The surface this binder covers is mostly helical, with a hydrophobic patch bordered by aspartates, arginines and a short loop carrying a histidine. It belongs to a DprA winged helix domain-containing protein from an Acidobacteriota bacterium.

Target sequence: MPPEADVMRRPQANFDALLQRIRTDYVETPGLRLTLAQAQRLWDLDRNACLVVLAALVDDHFLRREPDGRYVRAESSAASGSVA

The binder is an antibody Fv, which starts as: VH: QVQLLESGGKLVKPGGSLRLSCAASGFTFSSSSMIWIRQAPGKGLEWISYISSRANIKIYADSLMGRFTISRDNAKNSLYLQMNSLRTEDTAVYYCARKFYGFDDNKLTLITKLHWGQGTLVTVSS VL: DIVMTQSPLSLPVTPGEPASISCRSSQSLLFVDDLTPFEWYLQKPGQSPQLLIYLASNRESGVPDRFSGSGSGTDFTLKISRVEAEDAGVYYCMQHLQTPYTFGGGTKVEIK

Backbone model:
């Protein structure tokens, strides 16, 4: 079975692991500001998957979406190391 | 299998206090934001509280601010609602719910929806 | 706050006939053009609410295909192509885009 089939068999655990990896990436890279397209490339995700991940993190108040469509840490956009 | 089981609902007198619990299983509890919803007898559905996955954000319906406190213990996979200064209008079935983000079992796409518990009845009466 | 307005409040329906329920939100429920955290629920007499439709148009597992949801932005519709006796109850729409999460006032469907 291809790797995609393994994801299909246990997709929820893989999705939760993806969320945790993305949280870690934002924590370890202060100031990270990503558009949807940049996030898709960084994490190798199709549009639907990336959008749902970002929506989950925005809903959880971990990220916020800026008016220009970039996703940043909700608590510290000004405290972000590279963006500040 | 995802399960949410509320407990702690009982009869209490006005002015009393009560703590509700919601036991979660079958998913990564610490990755999900959670909510409480209630329904008074013969009435509609009302969202009452929200808590983020790490418990750093808590939001309450305006009319309940100050009387109810939402909390969670991620090590015990448990969600709580502390209810103080109870009033007769707080009589309701209380539901916990998970804001689900994930894969649809019947589709090859990622979705969002609510997963509900079974409810627990709180009666506030003399 | 996002206000959810359902119509009609009461809907008597003859078995086998279609039914349609409207829900309007006071502001758009789109997240980034693609996601609409909008749901339809049925609460049968004496039961807890049952999810019928999520993301405005997706049927929950086990929900018969006579139920369909449509709409986007602010205007949403639940349709039942041929109503059955078991469909009686109160239907609610709900948004969970932003707090406070809000429900419609309900539509009571009675089977005649």
């Amino acid at each position: 079975m291809p790797p995609e089939a393994d994801v299909m068999r246990r997709p929820q655990a893989n999705f939760d692991a993806l969320l945790q990896r993305i949280r870690t990436d934002y924590v370890e890279t202060p100031g990270l500001r990503l558009t949807l397209a940049q996030a898709q490339r960084l994490w190798d995700l199709d549009r639907n998957a990336c959008l749902v991940v970002l929506a989950a993190l925005v809903d959880d108040h971990f990220l916020r979406r800026e008016p220009d469509g970039r996703y940043v840490r909700a608590e510290s956009s000004a405290a972000s190391g590279s963006v500040a | 299998q995802v399960q949410l089981l509320e407990s702690g609902g009982k009869l209490v007198k006005p002015g009393g206090s009560l703590r509700l619990s919601c036991a979660a299983s079958g998913f990564t509890f610490s990755s999900s934001s959670m909510i409480w919803i209630r329904q008074a007898p013969g009435k509609g559905l009302e969202w009452i509280s929200y808590i983020s996955s790490r418990a750093n954000i808590k939001i309450y319906a305006d009319s309940l601010m100050g009387r109810f406190t939402i909390s969670r213990d991620n090590a015990k996979n448990s969600l709580y609602l502390q209810m103080n200064s109870l009033r007769t209008e707080d009589t309701a079935v209380y539901y916990c719910a998970r804001k689900f983000y994930g894969f649809d079992d019947n589709k090859l796409t990622l979705i969002t929806k609510l997963h509900w518990g079974q409810g627990t009845l709180v009666t506030v009466s003399s | 706050d996002i206000v959810m307005t359902q119509s009609p409040l009461s809907l008597p329906v003859t078995p086998g006939e279609p039914a349609s329920i409207s829900c309007r939100s006071s502001q758009s429920l789109l997240f980034v053009d693609d996601l609409t955290p909008f749901e339809w629920y049925l609460q049968k007499p004496g039961q807890s609410p049952q999810l019928l439709i999520y993301l405005a148009s997706n049927r929950e597992s086990g929900v018969p295909d006579r139920f369909s949801g449509s709409g986007s932005g602010t205007d949403f519709t639940l349709k039942i192509s041929r109503v059955e006796a078991e469909d009686a109850g109160v239907y609610y729409c709900m948004q969970h885009l932003q707090t406070p999460y809000t429900f419609g006032g309900g539509t009571k469907v009675e089977i005649k």

Numbering is sequential along each chain. Binder residues are marked VH or VL, and unmarked residues belong to the target. The structures and binding effects, however plausible, are computed and have not been measured.

We begin in CDR-H3 with VH Leu110 to Arg. The leucine rests against Phe15, Ala49 and Val52, and its backbone hydrogen-bonds to Asn48. Introduced into the starting design, the change produces a large predicted loss in binding. No reliable pose emerges, probably because a charged side chain is costly to bury in this hydrophobic patch.

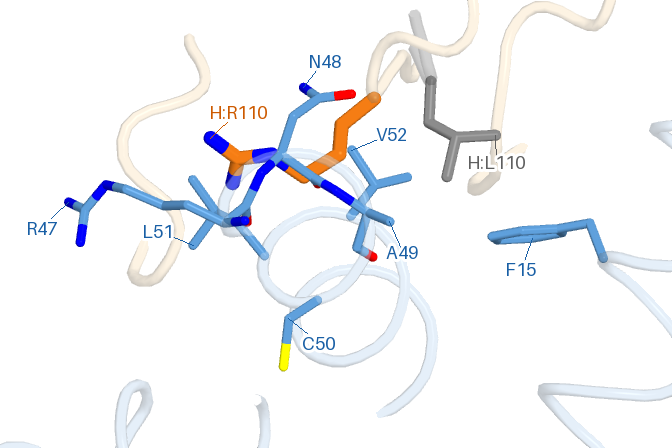
VH Leu110 to Arg is overlaid on the earlier pose, with the old side chain gray, the new one orange, and target residues including Phe15, Ala49 and Val52 blue. These views use one predicted model apiece and draw its polar contacts as dashes; the description keeps to bonds found in a majority of the models.

Next is VH Ser53 to Tyr, in CDR-H2. The serine hydrogen-bonds to Arg23 and Asp60, and its backbone also bonds to Asp60. In this variant, modelled binding is much weaker than in the running best. The binder cannot be placed with confidence, which suggests that a hydroxyl at the end of a bulky ring cannot reproduce these close-range bonds.

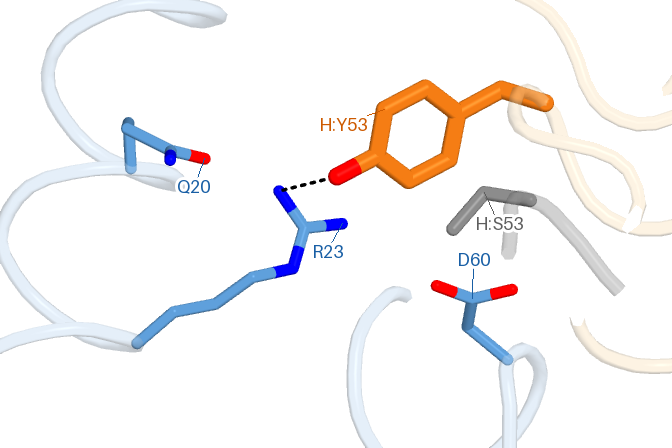
VH Ser53 to Tyr is shown with Gln20, Arg23 and Asp60.

VH Tyr50 to Leu replaces a residue that lies against His61 and hydrogen-bonds to both His61 and the backbone of Asp59. The predicted effect is to weaken binding sharply. The new pose is uncertain, but leucine's side chain cannot form hydrogen bonds, a likely handicap here.

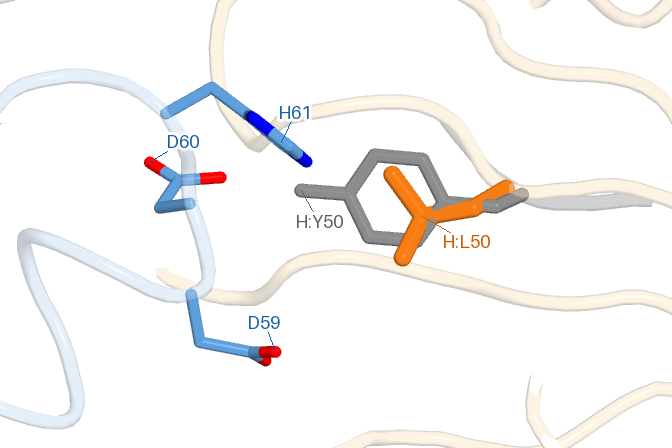
VH Tyr50 to Leu is shown with Asp59, Asp60 and His61.

In CDR-H1, VH Ser31 to Leu alters a residue with no lasting contact with the target. The predicted verdict is an improved binder, and it becomes the running best. Leucine reaches Asp16, Gln20 and Arg23, plausibly covering the carbon portions of these polar side chains. Elsewhere, VH Tyr101 gains a hydrogen bond to Asp59, VH Arg54 loses its bond to Gln20, and VL Asp34 lets go of Arg47 and Leu51.

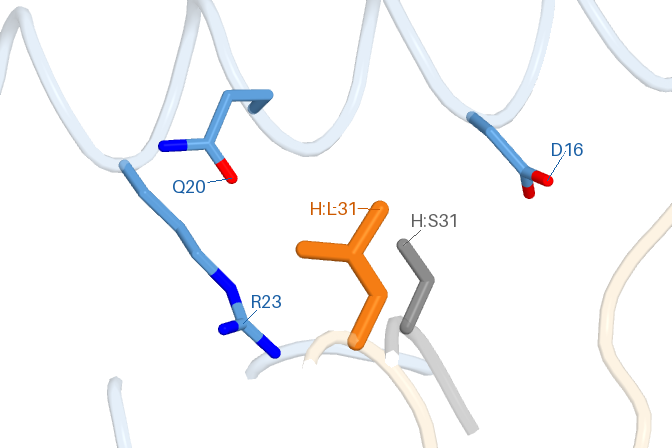
VH Ser31 to Leu is shown with Asp16, Gln20 and Arg23.

Now consider VH Tyr50 to Asp, again replacing the ring and hydroxyl that engage His61 and the Asp59 backbone. Predicted affinity falls steeply relative to the running best. Aspartate keeps a hydrogen bond to His61 but loses the packing and the backbone bond. A carboxylate has no hydrogen to donate, and it is probably also repelled by Asp59 and Asp60.

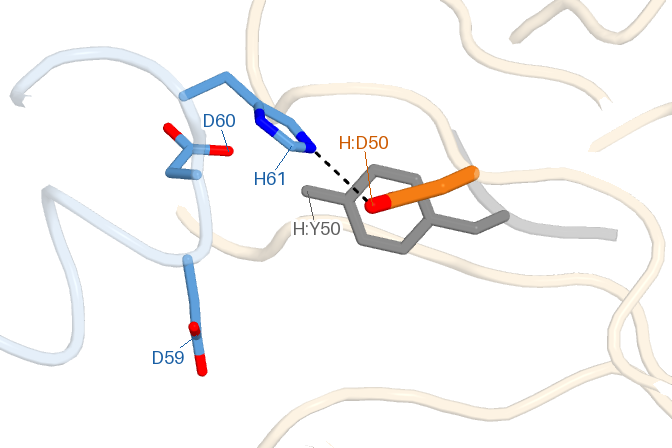
VH Tyr50 to Asp is shown with Asp59, Asp60 and His61.

VH Ser52 to Arg changes a CDR-H2 residue that sits against Asp60. Relative to the running best, it greatly weakens the computed association, and no dependable pose results. Although the charges are complementary, a space that suits serine may have no room for arginine.

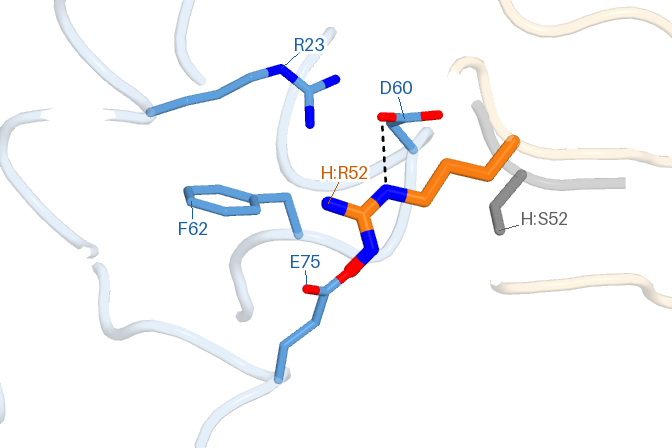
VH Ser52 to Arg is shown with Arg23, Asp60, Phe62 and Glu75.

In CDR-H3, VH Gly102 to Trp replaces a residue that only grazes Gln12 and Phe15. Introduced into the running best, it produces a large predicted loss in binding. Tryptophan meets Pro11 and Gln12, but the VH Tyr101 backbone loses its bond to Gln12, and VH Leu110 leaves Phe15 and Ala49. The ring seems to win its contacts by displacing the rest of the loop.

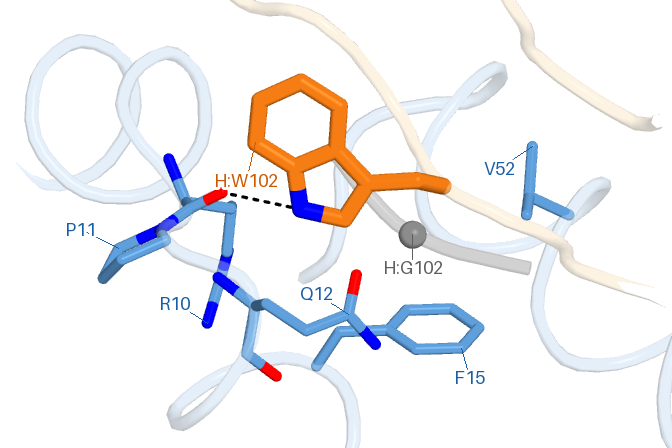
VH Gly102 to Trp is shown with Pro11, Gln12 and Phe15.

Turn to CDR-L1 and VL Asp34 to Glu. In the running best, this aspartate has no stable partner on the target. In the variant, predicted binding is stronger, so the change is carried forward alongside VH Leu31. Glutamate forms a salt bridge with Arg47 and lies against Leu51, presumably helped by its extra methylene. VL Asp33 switches its salt bridge from Arg47 to Arg65 and VL Phe31 picks up Val58, while VL Tyr101 loses its hydrogen bond to Asp59.

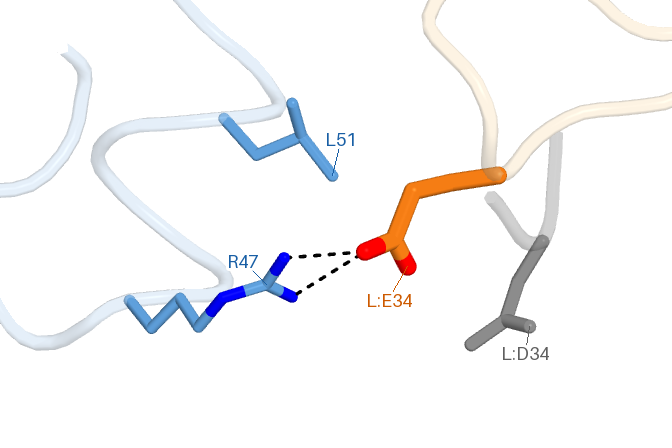
VL Asp34 to Glu is shown with Arg47 and Leu51, the earlier binder overlaid on the new pose.

VH Leu31 to Asp exchanges the leucine that now rests on Asp16 for an acid. The modelled effect is to weaken binding severely. The new carboxylate lies close to Asp16 and the pose shifts, which points to repulsion between like charges.

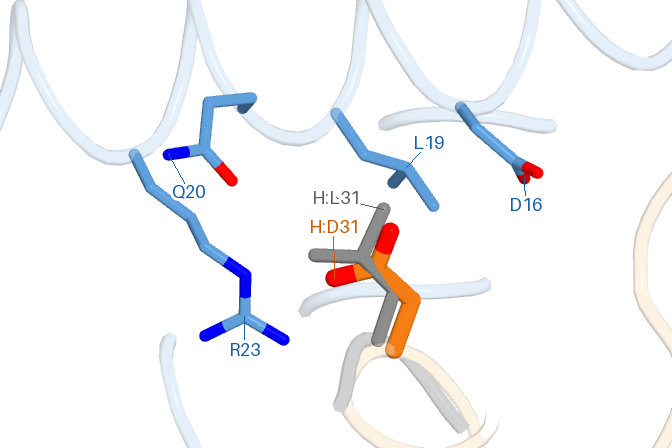
VH Leu31 to Asp is shown with Asp16, Leu19, Gln20 and Arg23.

VH Ser53 to Pro revisits the serine bonded to Arg23 and Asp60. The predicted verdict is a badly impaired binder. Proline touches Asp60 but has neither a hydroxyl nor a backbone NH. The missing hydrogen bonds apparently outweigh the contacts that CDR-H3 gains with Gln12, Asn48 and Val52.

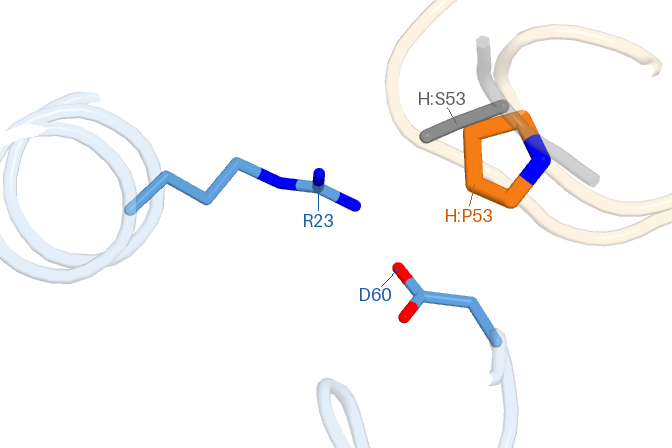
VH Ser53 to Pro is shown with Arg23 and Asp60.

At the base of CDR-H3, VH Lys99 to Asp replaces a salt-bridge partner of Asp59. Computed affinity drops far below that of the running best. The binder adopts a different pose, in which the aspartate merely brushes Arg41. Turning an attraction to Asp59 into a repulsion probably makes the original arrangement unfavorable.

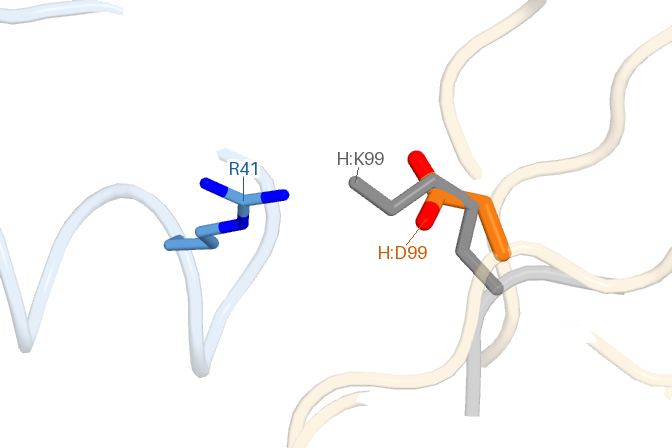
VH Lys99 to Asp is shown with Arg41, the earlier binder overlaid on the new pose.

VL Leu35 to Trp enlarges a CDR-L1 residue that at this stage only skims Ala55. Relative to the running best, it weakens the predicted association. Tryptophan does settle against Val52 and Ala55, so the contacts alone do not explain the loss.

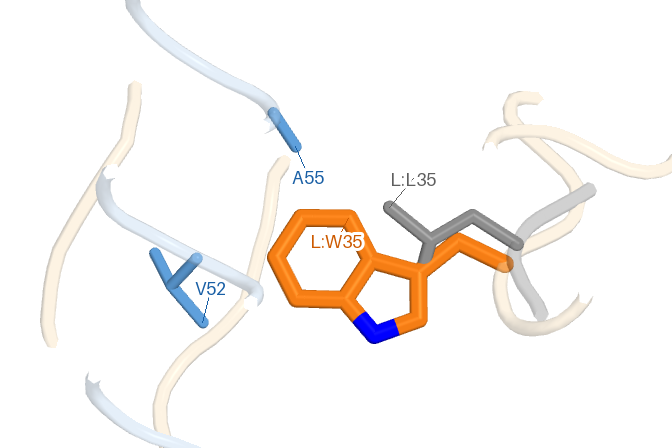
VL Leu35 to Trp is shown with Val52 and Ala55.

VH Ile57 to Thr alters a CDR-H2 residue that leans on His61. The change produces essentially no net difference in predicted binding and is not kept. Threonine makes the same contact, suggesting that either branched side chain is adequate.

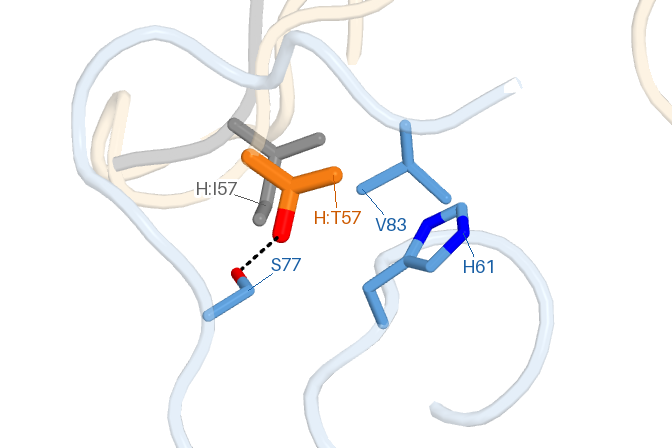
VH Ile57 to Thr is shown with His61, Ser77 and Val83.

VH Ser52 to Gly removes a side chain now in only light contact with Asp60. In this variant, binding is expected to be far weaker than in the running best. Glycine touches Asp60 just as lightly, and CDR-H3 even gains contacts with Val52 and Asn48, so the interface offers no clear explanation. Serine may help CDR-H2 hold its shape.

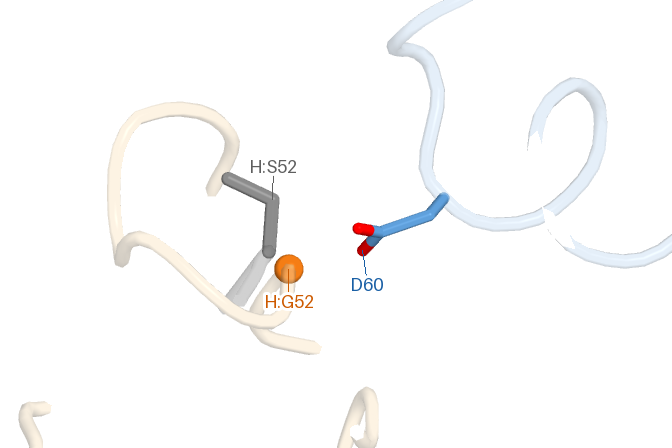
VH Ser52 to Gly is shown with Asp60.

VH Phe100 to Glu replaces a CDR-H3 ring that lies against Gln12. The predicted effect is to strengthen binding, and this variant becomes the running best. Glutamate hardly reaches Gln12, and the VH Tyr101 backbone loses its bond there. However, VH Leu31 gains contact with Leu19, VH Tyr101 with Val52, and VH Phe103 with Leu18. The benefit therefore looks indirect, with other residues settling more fully onto hydrophobic surface.

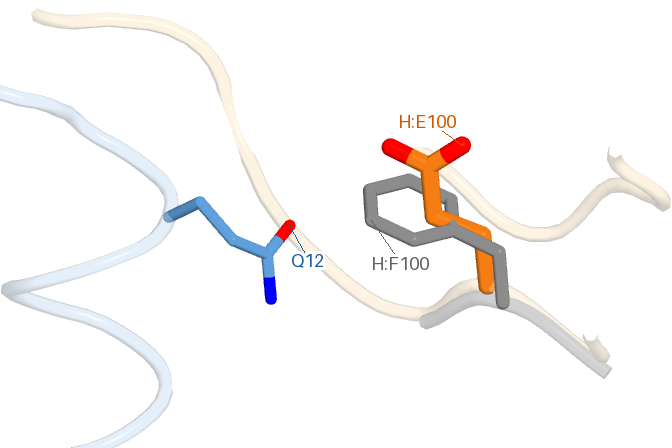
VH Phe100 to Glu is shown with Gln12.

VH Tyr50 to Lys returns to the tyrosine that still engages His61 and the Asp59 backbone. The predicted verdict is a roughly equivalent binder, so tyrosine stays. Lysine preserves the hydrogen bonds and adds a salt bridge with Asp59, though it does not pack against His61, and VL Asp33 loses its packing against Arg65. Comparison with leucine and aspartate suggests that a long hydrogen-bond donor matters more here than a ring.

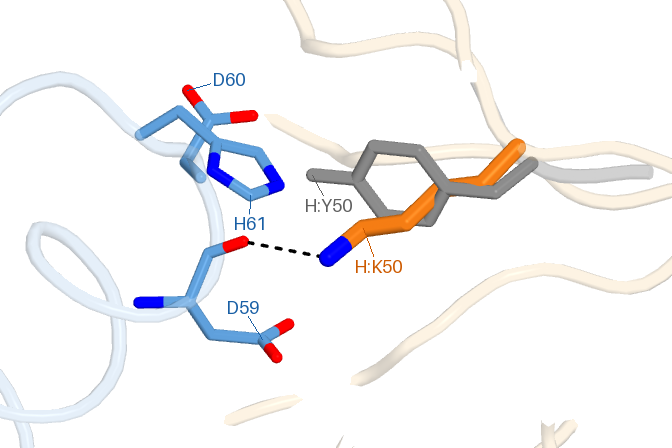
VH Tyr50 to Lys is shown with Asp59, Asp60 and His61.

VH Tyr101 to Thr changes a CDR-H3 residue that spans Phe15, Val52, Ala55, Ala56 and Asp59, and hydrogen-bonds to Asp59. Predicted affinity falls sharply relative to the running best. Threonine keeps the contacts with Ala55, Ala56 and Asp59, hydrogen bond included, but misses Phe15 and Val52. VH Phe103 also leaves Phe15, Leu18 and Ala49 for Asn48, while VH Leu110 gains Leu51. Poorer coverage of the hydrophobic patch is the likely cause.

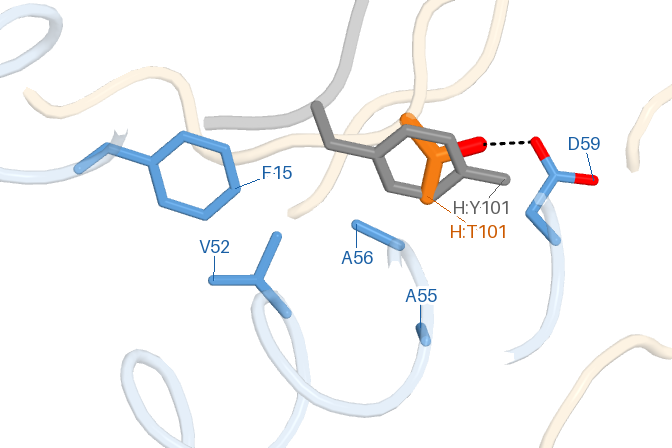
VH Tyr101 to Thr is shown with Phe15, Val52, Ala55, Ala56 and Asp59.

The best design overall combines VH Ser31 to Leu, VL Asp34 to Glu and VH Phe100 to Glu. It is predicted to bind far better than the starting design, and its interface is modelled with confidence.

Final sequence: VH: QVQLLESGGKLVKPGGSLRLSCAASGFTFSLSSMIWIRQAPGKGLEWISYISSRANIKIYADSLMGRFTISRDNAKNSLYLQMNSLRTEDTAVYYCARKEYGFDDNKLTLITKLHWGQGTLVTVSS VL: DIVMTQSPLSLPVTPGEPASISCRSSQSLLFVDELTPFEWYLQKPGQSPQLLIYLASNRESGVPDRFSGSGSGTDFTLKISRVEAEDAGVYYCMQHLQTPYTFGGGTKVEIK

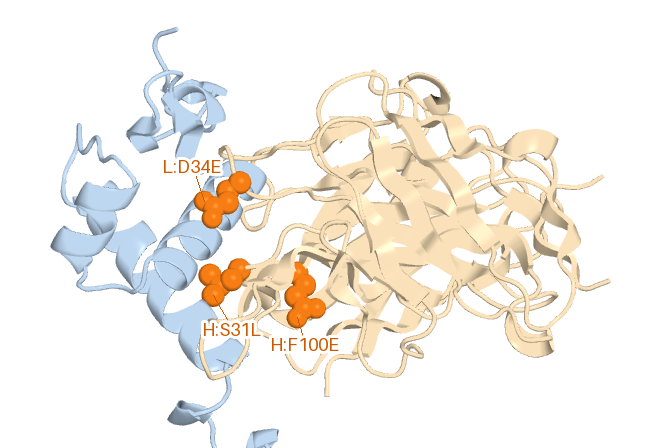
The whole final complex is shown with the target pale blue, the binder pale orange, and the side chains that differ from the start as orange spheres.

What does this target want from a binder? On the hydrophobic patch around Phe15 and Val52, the predictions favor large nonpolar surfaces, supplied by the rings of VH Tyr101 and VH Phe103 and by VH Leu110. Along Asp59, Asp60 and His61, they favor hydrogen-bond donors and well-placed positive charge: lysine at VH 99, tyrosine or lysine at VH 50, and serines at VH 52 and VH 53. At the edges, they favor leucine at VH 31 beside Asp16 and Leu19, and an acid at VL 34 long enough to reach Arg47. Glutamate is preferred to phenylalanine at VH 100, while VH 57 accepts isoleucine or threonine.

The same predictions argue against acids facing Asp16 or Asp59, arginine at VH 110, and a small side chain in place of VH Tyr101. They also disfavor disturbing the serines at VH 52 and VH 53, or adding tryptophan at VH 102 or VL 35, where new contacts come with weaker predicted binding.